Scientist: The target is an aspartyl protease from the TACK group: MGHVYASVKFANPRDIEEGRREKMVEERALVDTGATFTTVPRSLAKKLALPIMGKVTVRTASGEEALDQSYAYTEASGKSTVAPMLVSDKMDKTLLGVFTLEALGLTVDISTGKLKEAEILLL

The starting nanobody, numbered sequentially rather than by antibody convention, is: QLQLVESGGGLVQAGGSLRLSCTASGSVDSMGWFRQGPGKEREFVAYIIVRSGHTYYADSVKGRFTISRDNAKNTLYLQMNSLKSEDTAVYYCAAFVGLDLRTLVWGKGTRVTVSS

Co-folded model of the target and the binder:
């Protein structure tokens, strides 16, 4: 797969609600449309004091792993949402997953390697 | 303010089926099911993004569970087939709400017991 990166800002939703946008943290995230959930390093989750909402079992090259699931205010390409994410003790990079992309209404523009607005499919 | 009301839990024999429902009292951006088994932490089961209709499943339930939504009734469903004893848990409906509202709302849960 080609490597697509995006600038993504994260915050505790409480900080946004209370007007503390200066607490947002910007990450250069690797976009992975094969991953369901965004994954962040535990250090970022701790820095933002993100709440833990449960566990998600994932498959990796080394086997199954149960990761904490959290959620955060997420901003990318002029769009924002609150979306779930996994917290990794092993990764030092942020991986942007398809759930977050769709919640933001974004997709990858293959021709530019950047994010763009996704078309809405009504059924 | 937003409320989620689950129903449909019960006792079922292994190999059987159940359908869970969750009705939301207001607008939501995405909804999903989580579960907590005896002595275990709560874990993800399935999720749906309301706007696109796209669905996501935990590997342990793929092919057996189907999440769906009736937009007119503002109701989320989880069809559970081929149930196993490992599926015994309290099942929780969860919803993410937009930036101007509370970010995560949980239902009270509905108990599913799978007997052998």
């Amino acid at each position: 797969m080609g490597h697509v990166y995006a600038s993504v800002k994260f915050a505790n939703p409480r900080d946004i609600e209370e007007g503390r946008r200066e607490k947002m943290v910007e990450e250069r995230a690797l976009v992975d449309t094969g991953a369901t959930f965004t994954t962040v390093p535990r250090s970022l989750a701790k820095k933002l004091a993100l709440p833990i909402m449960g566990k998600v079992t994932v498959r990796t090259a080394s086997g199954e792993e149960a990761l904490d699931q959290s959620y955060a205010y997420t901003e990318a390409s002029g769009k924002s949402t609150v979306a779930p994410m996994l917290v990794s003790d092993k990764m030092d990079k942020t991986l942007l997953g398809v759930f977050t992309l769709e919640a933001l209404g974004l997709t990858v523009d293959i021709s530019t390697g950047k994010l763009k607005e996704a078309e809405i499919l009504l059924l | 303010q937003l409320q989620l009301v689950e129903s449909g839990g019960g006792l079922v024999q292994a190999g059987g089926s159940l359908r869970l429902s969750c009705t939301a009292s207001g607008s939501v951006d995405s909804m999903g099911w989580f579960r907590q088994g005896p002595g275990k932490e709560r874990e993800f089961v399935a999720y749906i993004i309301v706007r696109s209709g796209h669905t996501y499943y935990a590997d342990s339930v793929k092919g057996r569970f189907t999440i769906s939504r009736d937009n007119a009734k503002n109701t989320l469903y989880l069809q559970m087939n081929s149930l196993k004893s490992e599926d015994t848990a309290v099942y929780y409906c969860a919803a993410f709400v937009g930036l101007d509202l509370r970010t995560l709302v949980w239902g009270k849960g509905t108990r599913v017991t799978v007997s052998s």

All complexes here are modelled, and the binding outcomes drawn from them are predictions, not measurements.

What do the binder mutations Y47V and H54T, in the CDR2 region, do together?

Colleague: Predicted binding is weaker. In the parent sequence, Y47 rests against target F99 and H54 against target E102, both on a helix. The smaller replacements may cover that helix less well, but the variant has no reliable pose to confirm it.

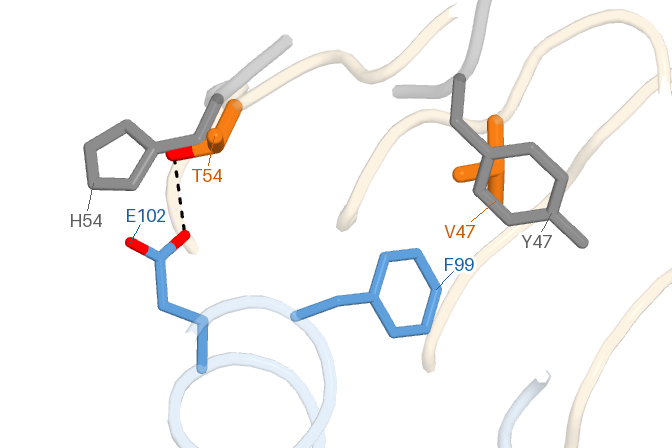
Y47V and H54T near target F99 and E102, with old side chains gray, new ones orange and target residues blue. Dashes in these pictures mark polar contacts in a single prediction; the text counts only contacts that most of the models share.

Scientist: What about R102P, in the binder's CDR3?

Colleague: The modelled interface deteriorates. The arginine has no consistent target contact and the proline variant cannot be placed confidently, so contacts do not explain this result.

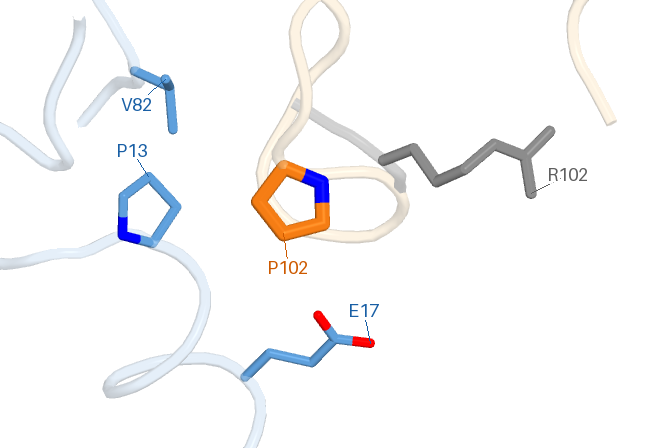
R102P laid onto the parent pose, with target P13, E17 and V82.

Scientist: And H54T, paired with the CDR3 mutation T103R?

Colleague: That pair is expected to reduce affinity. It replaces the histidine lying against target E102 and a threonine that only grazes target V82. The variant's placement is uncertain, and the two effects cannot be separated.

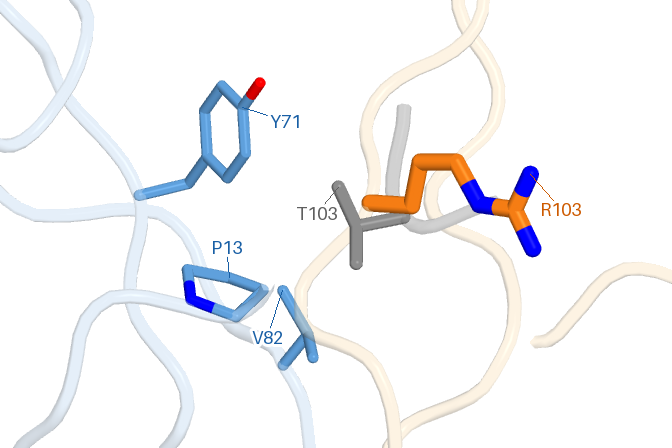
T103R laid onto the parent pose, with target P13, Y71 and V82.

Scientist: How does the binder fare with I49V and L104D?

Colleague: It has weaker predicted binding. Binder I49 sits against target F99 and E102, and L104 against M53 and Y71 on the target's strands. No dependable pose emerges, but trimming one hydrophobic side chain and making the other charged could each cost packing.

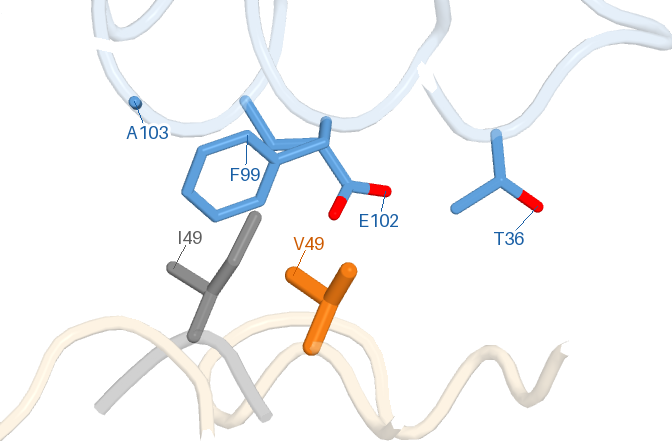
I49V with target T36, F99, E102 and A103.

Scientist: What happens with R51P and S52L in CDR2?

Colleague: The modelled interface gets worse, with no clear docking. Binder R51 only brushes target I120 and L121, while S52 hydrogen-bonds to target E102. Leucine is bulkier and cannot make that side-chain bond, and proline may distort the loop. Either could contribute.

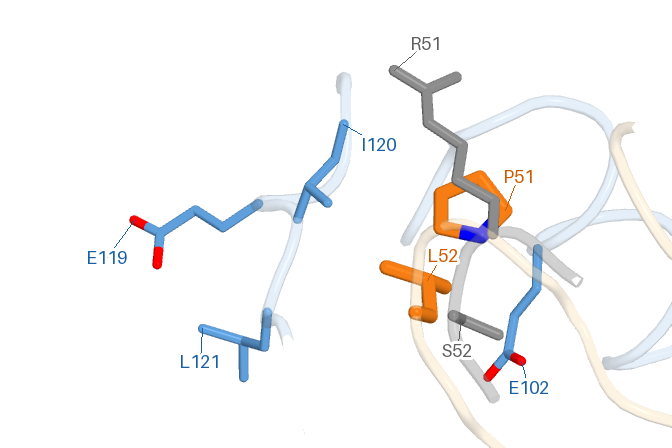
R51P and S52L with target E102, E119, I120 and L121.

Scientist: And S30R in CDR1, together with T103N?

Colleague: Affinity is expected to fall. Binder S30 and T103 make only glancing contact with target F99 and V82, respectively. Without a trustworthy placement for their replacements, the cause stays open.

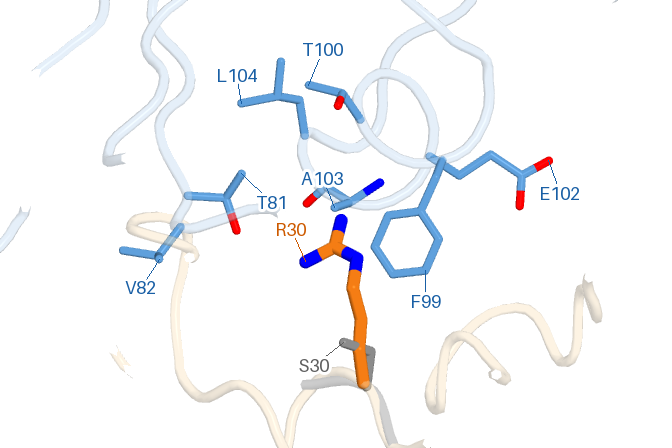
S30R laid onto the parent pose, with target residues including T81, V82, F99 and E102.

Scientist: What does T103R do alone?

Colleague: It weakens predicted binding. A long, charged side chain replaces the small threonine at the edge of target V82. The loop may accommodate it poorly in this sequence, though the pose is too uncertain to tell.

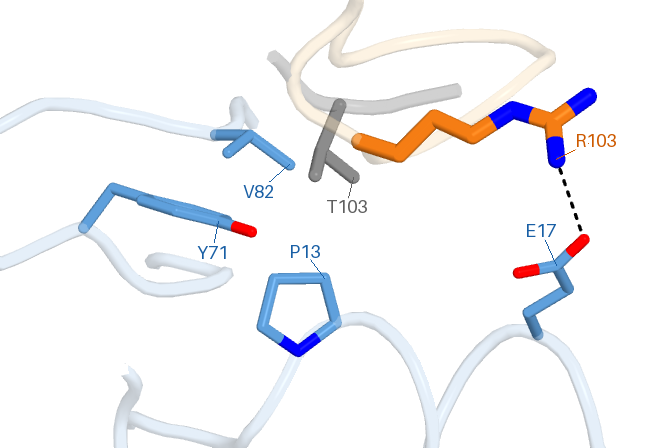
T103R with target P13, E17, Y71 and V82.

Scientist: What about R51K with F96P, near the start of CDR3?

Colleague: This variant is expected to have lower affinity. Binder F96 nestles among target M53, Y71, V82 and P84, whereas R51 only skims target I120 and L121. Lysine keeps the charge, but proline removes an aromatic ring and constrains the backbone. F96P is therefore the likelier cause, although it is not isolated and the variant lacks a reliable pose.

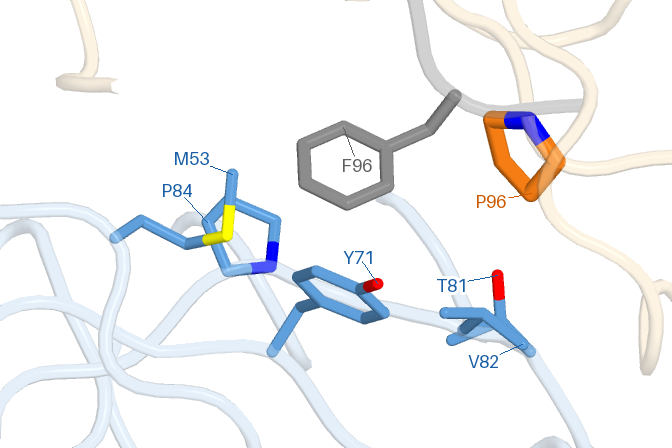
F96P with target M53, Y71, T81, V82 and P84.

Scientist: How about S52D in the binder?

Colleague: The modelled interface deteriorates. Serine hydrogen-bonds to target E102, while the aspartate's placement is unresolved. A larger side chain may fit poorly here, and aspartate could also repel the glutamate.

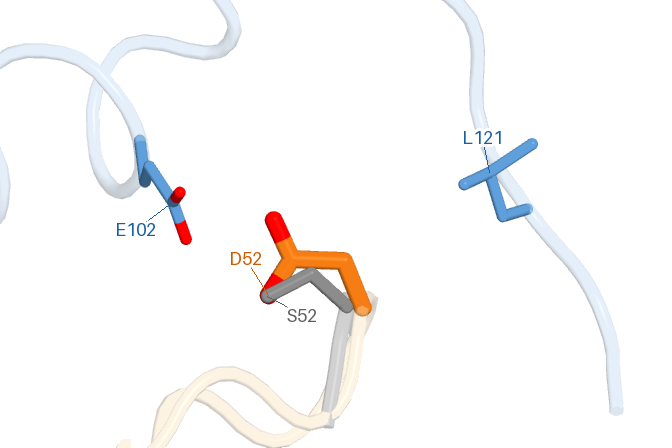
S52D laid onto the parent pose, with target E102 and L121.

Scientist: And Y47V by itself?

Colleague: Predicted binding is weaker, so this mutation is unfavorable even without H54T. Tyrosine lies against target F99, and the short, branched valine may be unable to reach that ring. No convincing pose is available to check this.

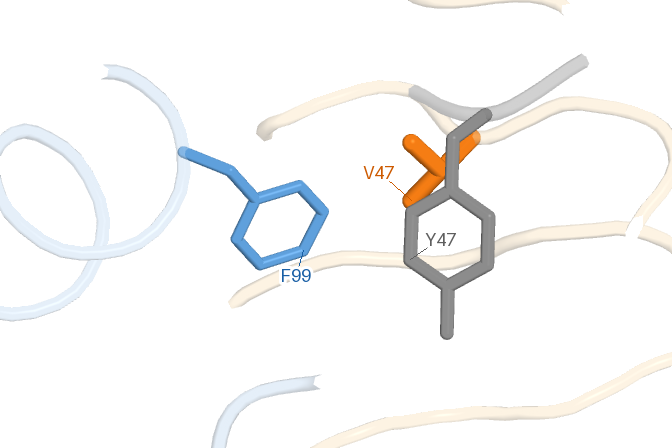
Y47V with target F99.

Scientist: What happens when R102P and T103R are combined?

Colleague: Predicted binding is far stronger, and this variant becomes the parent sequence. Where the old residues hardly engaged the target, binder P102 now rests against target I16 and Y73, and R103 forms a salt bridge with target E17. Elsewhere, binder D29 gains a hydrogen bond to target T81 and I49 reaches target A103, while binder E43 loses contact with target K55.

Each mutation is unfavorable alone, so the gain depends on the pair. Proline may shape CDR3 so that the arginine can reach the glutamate, with the salt bridge in turn holding the proline against its patch.

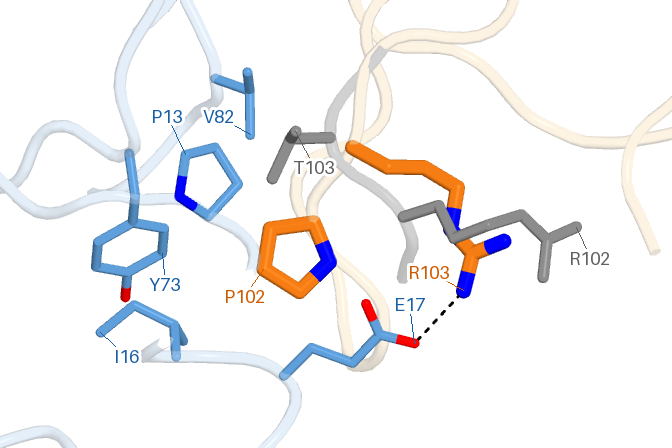
R102P and T103R, with the old binder laid onto the new pose beside target P13, I16, E17, Y73 and V82.

Scientist: From that parent sequence, what do Y47L and P102A do?

Colleague: The modelled interface improves, and both are carried forward. In the parent sequence, binder Y47 contacts target F37, Q69, P84 and F99, and hydrogen-bonds to Q69. Leucine keeps only the two phenylalanines, while A102 retains proline's partners, target I16 and Y73. Binder S52 also loses its hydrogen bond to target E102, and F96 its contact with target Y71.

Those losses do not explain a gain. Leucine, reaching farther than valine and less bulky than tyrosine, may suit the two rings, but this variant alone cannot assign the credit.

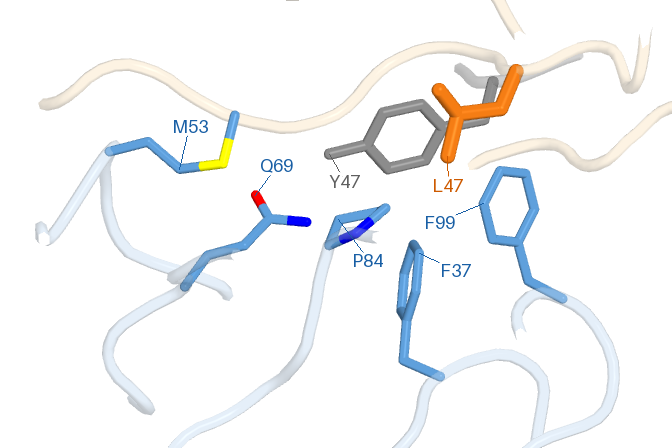
Y47L with target F37, M53, Q69, P84 and F99.

Scientist: How do R51F and S52K in CDR2 compare?

Colleague: They are expected to reduce affinity sharply. Phenylalanine contacts target I120, as the arginine does in the parent sequence. Lysine, like serine, only grazes target E102, and it also brushes target G105 and A118 without forming a salt bridge. Binder F96 even regains target Y71. The contacts offer little reason for so large a drop, though the loop may tolerate the altered bulk poorly.

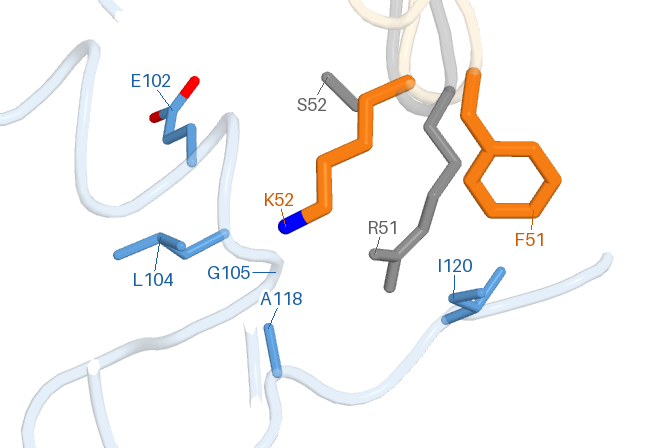
R51F and S52K with target E102, L104, G105, A118 and I120.

Scientist: And A102P, which returns proline to CDR3?

Colleague: It is expected to enhance affinity, giving a new parent sequence. Both residues touch target I16 and Y73, so proline's advantage may lie in stiffening the loop. Binder F44 gains a backbone hydrogen bond with target K55 and F96 gains contact with target M53, although binder E41 comes close to the similarly charged target D68.

This variant differs from the R102P and T103R double mutant only by Y47L and ranks above it, so leucine is favorable in this background.

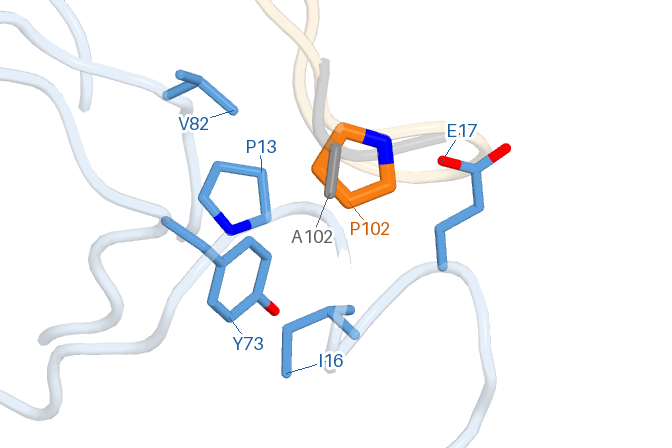
A102P with target P13, I16, E17, Y73 and V82.

Scientist: What do the binder mutations R51Y and L104W do?

Colleague: The modelled interface deteriorates greatly, leaving no dependable pose. In the parent sequence, R51 lightly touches target E102, G105 and I120, and L104 sits against target M53 and Y71. Tryptophan may be too large for that site, or an aromatic ring may be unsuitable at position 51.

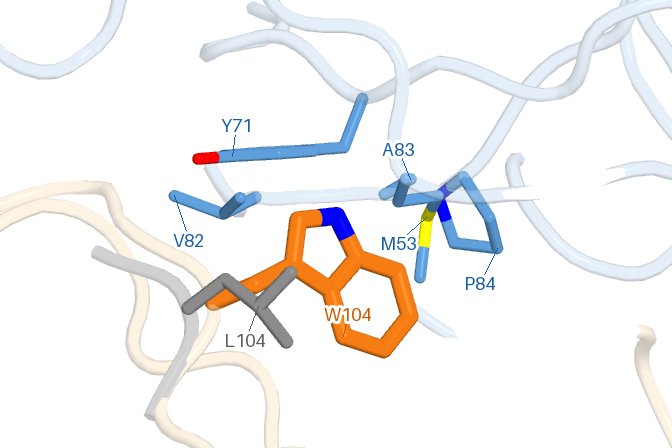
L104W laid onto the parent pose, with target M53, Y71, V82, A83 and P84.

Scientist: And D29Y in CDR1, together with L104I?

Colleague: Predicted binding is much weaker. Binder position 29 trades its hydrogen bond to target T81 for packing against target A103. Isoleucine keeps leucine's contact with target Y71 but exchanges target M53 for V82. Binder F96 also loses target M53, F44 loses its backbone bond to target K55, and P102 leaves target I16 while gaining target T81. The spread of changes suggests a shift in how the binder sits, which either mutation could cause.

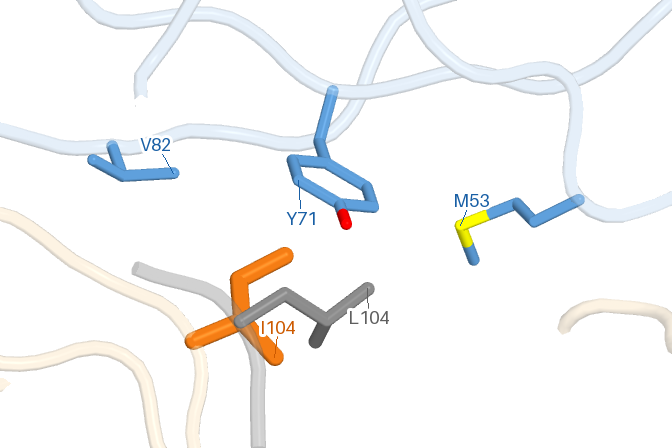
L104I with target M53, Y71 and V82.

Scientist: Which variant ranks highest overall?

Colleague: The one carrying Y47L, R102P and T103R. Its modelled interface is confident, and its predicted binding is far stronger than the starting nanobody's. Its sequence is: QLQLVESGGGLVQAGGSLRLSCTASGSVDSMGWFRQGPGKEREFVALIIVRSGHTYYADSVKGRFTISRDNAKNTLYLQMNSLKSEDTAVYYCAAFVGLDLPRLVWGKGTRVTVSS

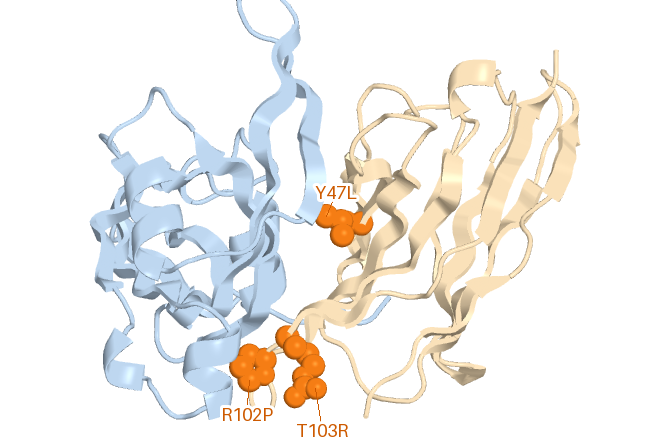
The whole final complex, with the target pale blue, the binder pale orange and side chains that differ from the start as orange spheres.

Scientist: So what does this target want from a binder?

Colleague: The predictions favor hydrophobic coverage of two patches. Around target F37 and F99, binder F44, L47, I49 and Y56 supply the packing, with leucine preferred at 47. On the target's strands, binder F34, F96, L104 and W106 gather around target M53, with F96 extending to target V82, A83 and P84, and L104 to target Y71. In CDR3, they favor P102 against target I16 and Y73 together with R103 paired to target E17.

Hydrogen bonds complete the modelled interface: binder D29 to target T81, H54 and Y56 to target E102, and the backbones of binder R42 and F44 to target K55. The roles of residues never mutated rest on contacts alone.

In the starting background, the predictions disfavor valine at binder position 47, aspartate at 52, and either half of the CDR3 pair alone. More tentatively, since these mutations come only in pairs, they favor keeping binder D29, R51, H54 and F96, and avoiding bulk at 52 or a charged, larger or differently branched side chain at 104.